The surface covered by the binder in this case was a patchwork of helix, strands and loops, bearing charged, polar and nonpolar side chains. It belonged to a ketosteroid isomerase homolog from Actinomycetes, and the sequence used may represent one domain of that protein.

Target: MTSADEVREAAAELVAAFGRGDLEAYFGCFAEDATFLFHTTGRLLTSTAEYRREWARWVAEDGFRVLDCATDDTAVQVLGDTAVLTHRVRTTVSTTAGTAVLHERETIVFSRDGDRWLAVHEHLSPAPNT

Starting design, a minibinder of 77 residues: MSPEEKAALYEVALRLFREDGQGRVMILLSIERYERARRRAAAGEDDEDDPGSLISDDEYEVFRSVVEQYEREQAAQ

Structure prediction before any mutation:
Amino acid sequence: MTSADEVREAAAELVAAFGRGDLEAYFGCFAEDATFLFHTTGRLLTSTAEYRREWARWVAEDGFRVLDCATDDTAVQVLGDTAVLTHRVRTTVSTTAGTAVLHERETIVFSRDGDRWLAVHEHLSPAPNT
Amino acid sequence: MSPEEKAALYEVALRLFREDGQGRVMILLSIERYERARRRAAAGEDDEDDPGSLISDDEYEVFRSVVEQYEREQAAQ
């Protein structure tokens, strides 16, 4: 199995955990000092603990819940012990404002940690519907 | 925002609100977050860890106008 295949597998596990709402599995895909740039937070989050706090705030205040997540158009660039993955993401979310399918582009940077790949950075941006 | 910029945002947002379920939900959520942040600030309940609103005062005014226009249209049906 190539490093690129391993990274695709790690991303697939991350997406699957996210889509089914398994938060322990989802957050476990990230290094503790991972960084996150989401268009919905307005600032860089500099740890997985900060991201967990933002998530909890969205649940409590916005009724946030992920109902499904699917990806396509995956590309992986392996740079030794680092890899950059990009894909299109379609996330079905429920909030107090209603349910919607979000169309986004995502970059995930992975770093090798022993025999696994951990996500160390996630950047999420809106994608145009084309 | 210039008046031209506000008018352009209004037209795009109104189209999204009418025609795109994602756009409608995101606009409504942005409004809810803005209003909640303002209520908390007024009550002295600000939390440094709370990112607050991600839209400007000008963007909020435009989005409120879009919602009000849409509601007028629905009431007329």

Every structure and every effect on binding described here was predicted by computer, and none was measured.

## Step 1: positions 29 and 50

The first changes to the binder were p.Leu29His/p.Asp50Glu, in helix 2 and a loop. The starting design had no reliable placement on the target, so neither original residue had assignable contacts. Predicted affinity turned out lower. The variant could not be placed reliably either, which left the decline unexplained.

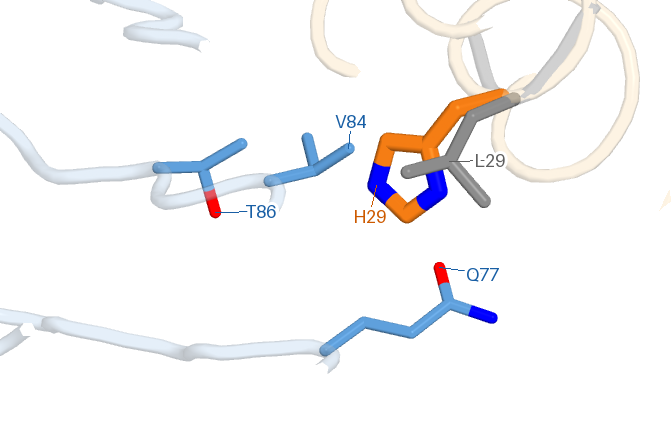
An overlay shows p.Leu29His near target Gln77, Val84 and Thr86, with the old side chain gray, the new one orange and target residues blue. Throughout, dashed lines are the polar contacts of just the one model drawn; the text goes by what most predictions agree on, which may be fewer bonds.

## Step 2: positions 32 and 40

In helix 2, p.Glu32Lys/p.Arg40Lys reversed one charge and conserved another, at residues without known partners. The modelled interaction suffered relative to the starting design. The helix became more positive, but no dependable contacts linked that to the result.

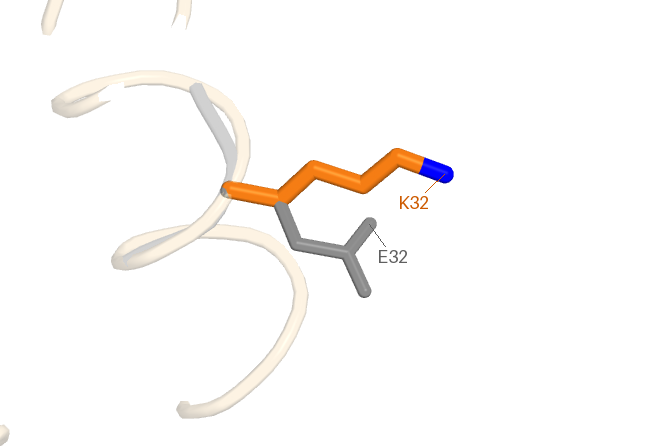
The change p.Glu32Lys is shown, with no target residue close enough to draw.

## Step 3: positions 29 and 54

With p.Leu29Met/p.Leu54Phe, two leucines of undefined contacts gave way to a flexible side chain in helix 2 and an aromatic one in a loop. The variant was predicted to bind less strongly than the starting design. Its position remained uncertain, as did the cause.

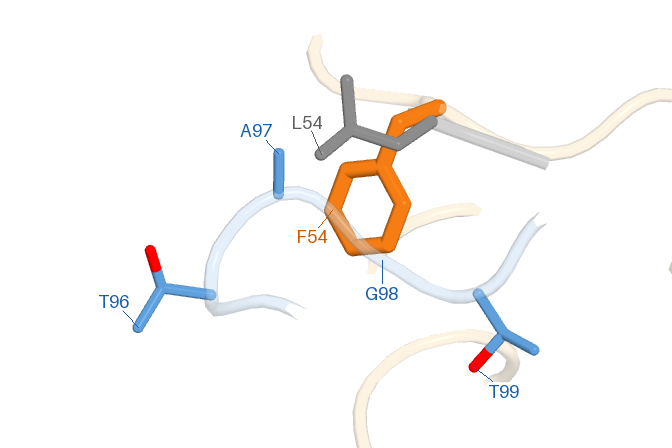
An overlay shows p.Leu54Phe beside target Thr96, Ala97, Gly98 and Thr99.

## Step 4: positions 28 and 32

The pair p.Leu28Tyr/p.Glu32Ala added a ring and removed a charge on successive turns of helix 2, where the original contacts were unknown. The prediction amounted to a setback. No trustworthy arrangement emerged to explain it, and the starting design was retained.

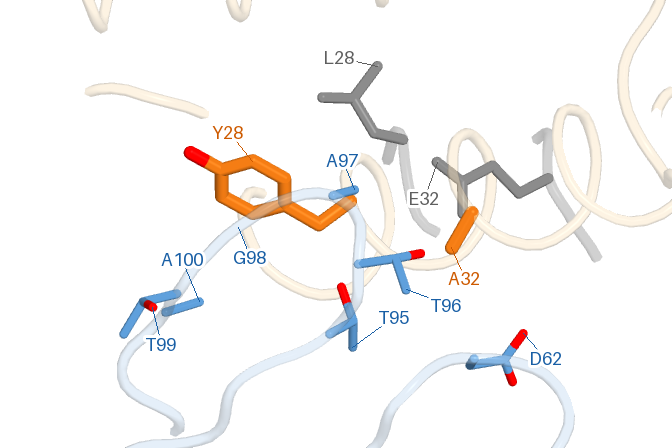
The changes p.Leu28Tyr/p.Glu32Ala appear with target Asp62 and Thr95 through Ala100.

## Step 5: positions 29 and 32

Also in helix 2, p.Leu29Phe/p.Glu32Gln enlarged a nonpolar residue and neutralized an acid, neither with established partners. In predicted binding, the advantage went to the starting design. The variant's geometry was too uncertain to suggest why.

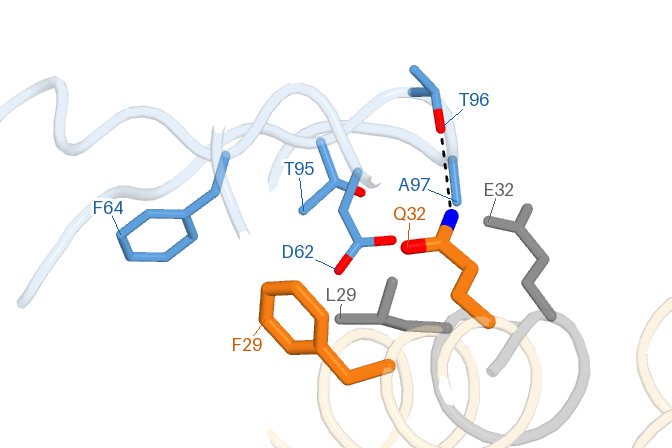
The changes p.Leu29Phe/p.Glu32Gln appear with target Asp62, Phe64 and Thr95 through Ala97.

## Step 6: positions 22 and 32

Two polar residues of helix 2, their contacts undetermined, became nonpolar in p.Gln22Ile/p.Glu32Met. Computed affinity came out below that of the starting design. The binder still lacked a settled position, suggesting that added hydrophobicity was not sufficient in itself.

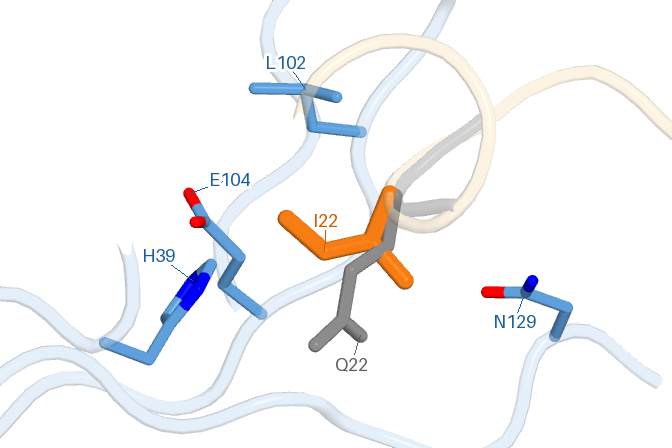
An overlay shows p.Gln22Ile among target His39, Leu102, Glu104 and Asn129.

## Step 7: positions 13 and 25

The changes p.Ala13Gly/p.Val25Phe removed a methyl group from helix 1 and put a ring on helix 2, again at residues without known partners. The modelled interaction benefited greatly, and the variant became the best design so far.

The binder now had a well-defined position. Its Phe25 lay against target Val93, Thr95, Ala97, Gly98, Ala100 and Leu102, whereas Gly13 made no lasting contact. Small and aliphatic residues offer a good bed for a flat nonpolar ring, which reaches farther than valine. Phe25 therefore probably anchored the complex, although the two changes were not tested separately.

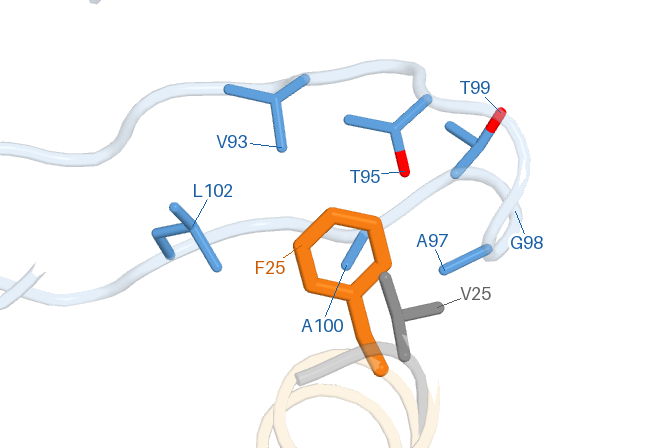
The change p.Val25Phe appears with target Val93, Thr95, Ala97 through Ala100, and Leu102.

## Step 8: positions 36 and 50

Next came p.Arg36Phe/p.Asp50Asn. Arg36, in helix 2, had rested against target Glu61, hydrogen-bonded to its backbone and formed a salt bridge with target Asp62. The binder's loop residue Asp50 had lain near the like charge of that same glutamate.

The variant was predicted to bind far less strongly than the best design so far, and it could no longer be placed reliably. Phenylalanine supplies neither arginine's charge nor its hydrogen-bond donors, a loss that plausibly outweighed any repulsion relieved at position 50.

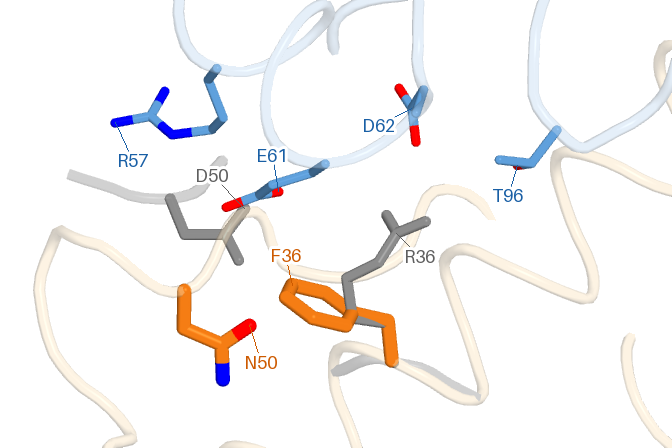
An overlay shows p.Arg36Phe/p.Asp50Asn with target Arg57, Glu61, Asp62 and Thr96.

## Step 9: positions 25 and 36

The pair p.Phe25Met/p.Arg36Tyr replaced the ring lying on the target's Val93 to Leu102 patch and the arginine engaging target Glu61 and Asp62. The computed result was a large setback, with no dependable bound arrangement. Methionine may have covered the patch less well, and tyrosine could not form a salt bridge, but their shares could not be separated.

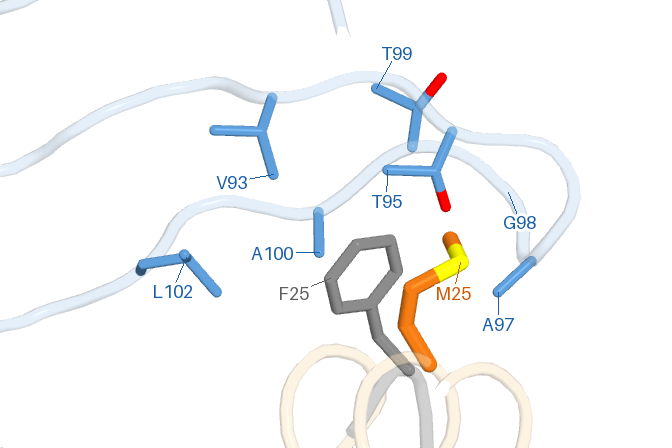
An overlay shows p.Phe25Met with target residues including Val93, Thr95, Ala100 and Leu102.

## Step 10: positions 29 and 40

Before p.Leu29Asp/p.Arg40Gln, both in helix 2, Leu29 had leaned on target Asp62, and Arg40 had lain against target Glu61 in a salt bridge. Predicted binding favored the best design so far by a wide margin. The variant had no credible placement. Loss of the leucine's fit, an acid introduced beside target Asp62, or removal of the salt bridge could each have contributed.

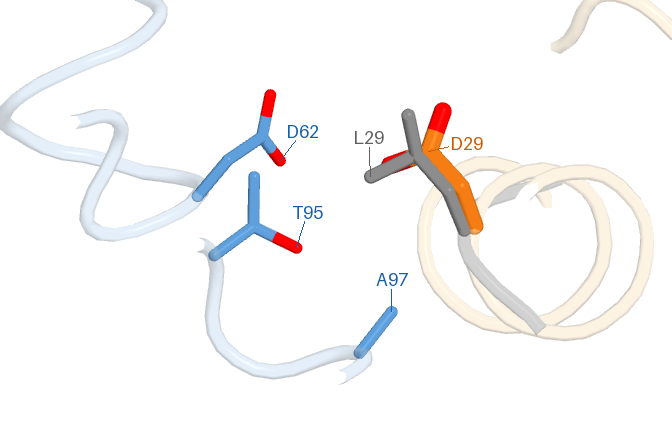
An overlay shows p.Leu29Asp near target Asp62, Thr95 and Ala97.

## Step 11: positions 25 and 40

The changes p.Phe25Val/p.Arg40Tyr restored valine in place of the ring on the nonpolar patch and replaced an arginine paired with target Glu61. Predicted affinity turned out much lower, and the binder's position became uncertain. Gly13 was still present, so the result was consistent with Phe25 having driven the earlier gain, though the simultaneous loss of Arg40 prevented a firm conclusion.

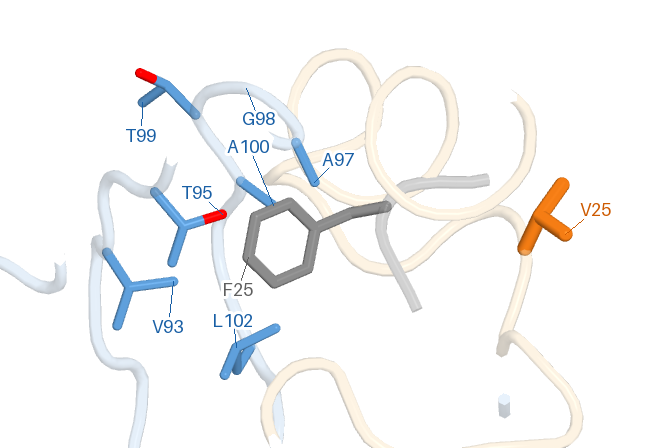
An overlay shows p.Phe25Val with target residues including Val93, Ala97, Ala100 and Leu102.

## Step 12: positions 16 and 22

In p.Leu16Gly/p.Gln22Glu, the helix 1 leucine had made no persistent target contact. The helix 2 glutamine had touched target Leu102 and hydrogen-bonded to the backbone of target His103. The modelled interaction benefited, and both changes were carried forward.

Glu22 kept those contacts and added a hydrogen bond to the His103 side chain. A carboxylate is a good acceptor for a histidine donor, which may account for the gain, although an indirect effect of Gly16 could not be excluded.

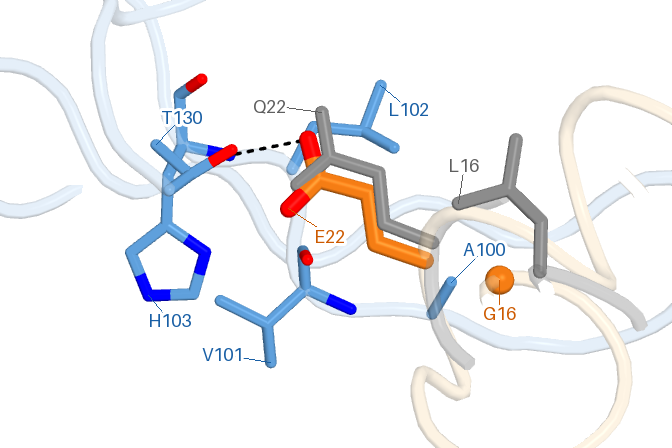
The changes p.Leu16Gly/p.Gln22Glu appear with target Ala100 through His103, and Thr130.

## Step 13: positions 26 and 29

Two amides entered helix 2 with p.Met26Gln/p.Leu29Gln. Met26 had only grazed target Thr40 and Leu102, while Leu29 at this stage brushed target Asp62, Thr95 and Ala97. The variant was expected to bind less strongly than the best design so far.

Gln26 kept a faint contact with Leu102, and Gln29 hydrogen-bonded to Thr95. The new bond perhaps failed to repay the cost of drawing polar groups out of water and giving up light nonpolar contacts.

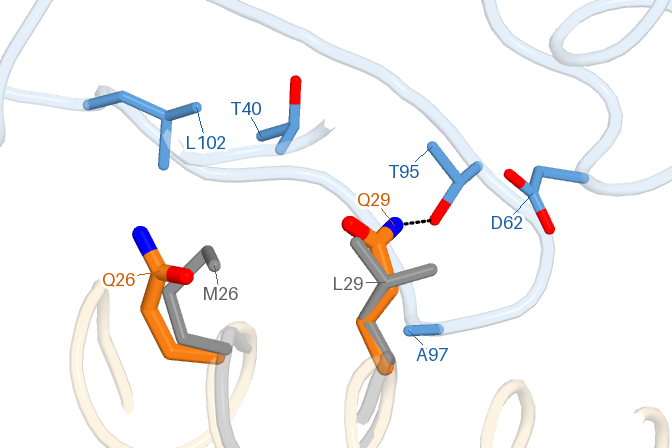
The changes p.Met26Gln/p.Leu29Gln appear with target Thr40, Asp62, Thr95, Ala97 and Leu102.

## Step 14: positions 29 and 36

The pair p.Leu29Lys/p.Arg36His altered the same lightly engaged leucine, together with an arginine that now formed salt bridges to both target Glu61 and Asp62 and retained its backbone hydrogen bond. The prediction was a major setback, and no reliable contacts could be assigned. Histidine, shorter and mostly neutral, probably could not replace arginine, and a positive charge at position 29 evidently did not compensate.

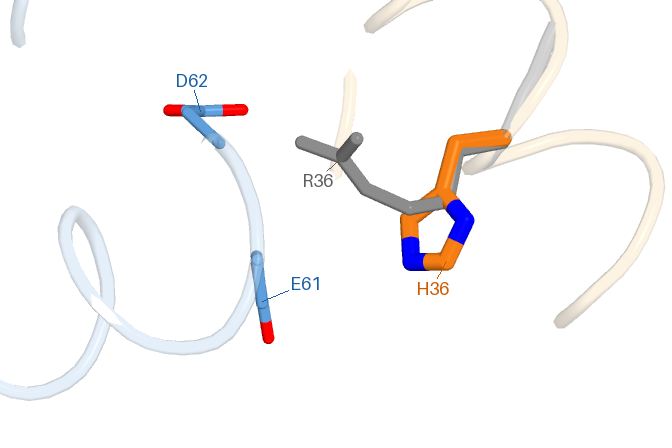
An overlay shows p.Arg36His beside target Glu61 and Asp62.

## Step 15: positions 46 and 61

The changes p.Asp46Ala/p.Glu61Arg affected a loop aspartate and the binder's own Glu61 in helix 3, neither in steady contact with the target. In predicted binding the advantage went to the variant, which became the best design so far.

Neither new residue made a lasting contact. Elsewhere, binder Asp49 gained a salt bridge with target Arg43 and binder Leu54 settled against target Gly42, while binder Arg33 lost a hydrogen bond to the backbone of target Thr40. The effect was presumably indirect, through a shifted loop or the binder's less negative charge.

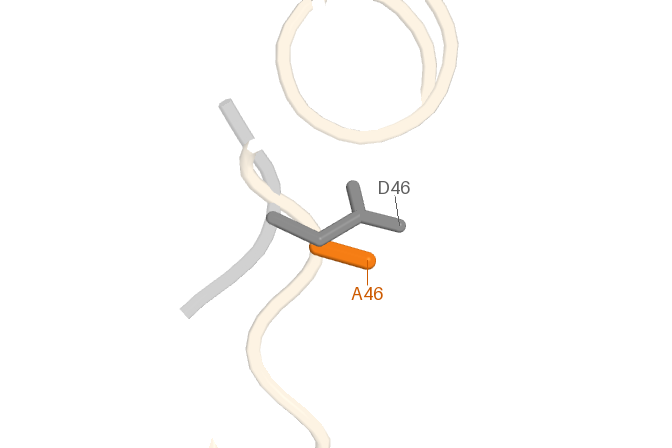
The change p.Asp46Ala is shown, with no target residue near enough to include.

## Step 16: positions 53 and 65

Two serines without steady target contacts, in a loop and in helix 3, were replaced in p.Ser53Asn/p.Ser65Leu. Computed affinity turned out lower than for the best design so far.

Asn53 hydrogen-bonded to the backbone of target His39 and touched target Thr40 and Thr41, while Leu65 found no regular partner. Binder Pro51 met target Arg43, but Asp49 lost its salt bridge to that residue, and binder Leu54 left target Thr41 and Gly42. The loop seemed to have traded its existing contacts for less useful ones.

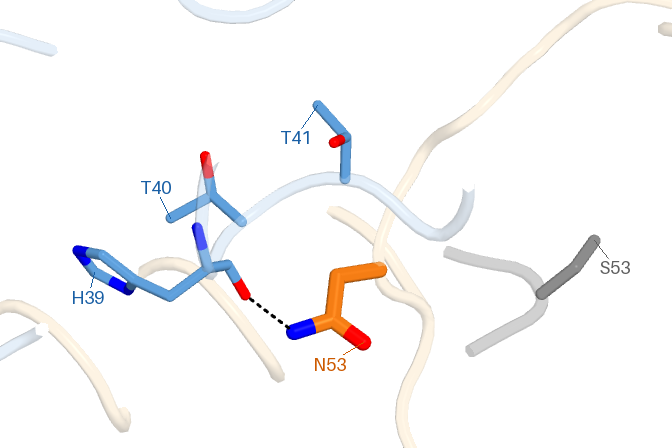
An overlay shows p.Ser53Asn beside target His39, Thr40 and Thr41.

## What the predictions favored

The best design overall came from step 15 and carried p.Ala13Gly/p.Leu16Gly/p.Gln22Glu/p.Val25Phe/p.Asp46Ala/p.Glu61Arg. It had a confidently modelled interface and was predicted to bind far better than the starting design.

Final design: MSPEEKAALYEVGLRGFREDGEGRFMILLSIERYERARRRAAAGEADEDDPGSLISDDEYRVFRSVVEQYEREQAAQ

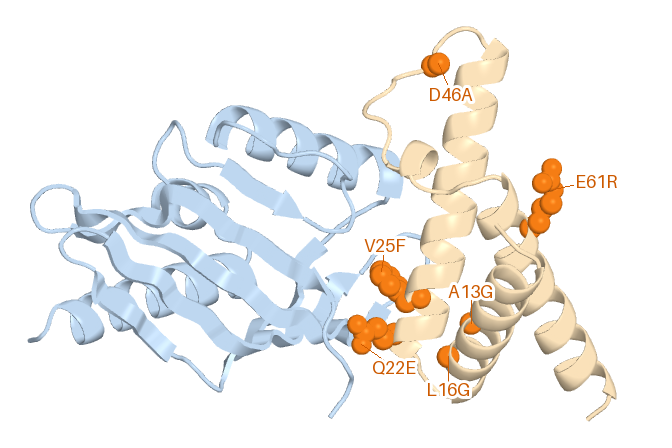
The whole final complex is shown with the target pale blue, the binder pale orange and side chains that differ from the start as orange spheres.

Because changes always came in pairs, the preferences of single positions remained inferences. Helix 2 carried most of the interface. There the predictions favored an aromatic ring at position 25 for the target's Val93 to Leu102 patch, a carboxylate at 22 for target His103, and leucine at 29. They also favored arginines at 36 and 40 facing target Glu61 and Asp62, where binder Arg33 added a salt bridge to Asp62. Binder Glu32 hydrogen-bonded to target Thr96.

The binder's loops extended the interface, with Asp20 hydrogen-bonded to target Asn129, Asp47 and Asp49 paired with target Arg57 and Arg43 respectively, and Leu54 resting on target Thr40 through Gly42. The predictions disfavored variants that gave up the ring at 25, replaced the arginine at 36 or 40, put polar or charged residues at 29, or acquired a new hydrogen bond at the expense of established packing and salt bridges.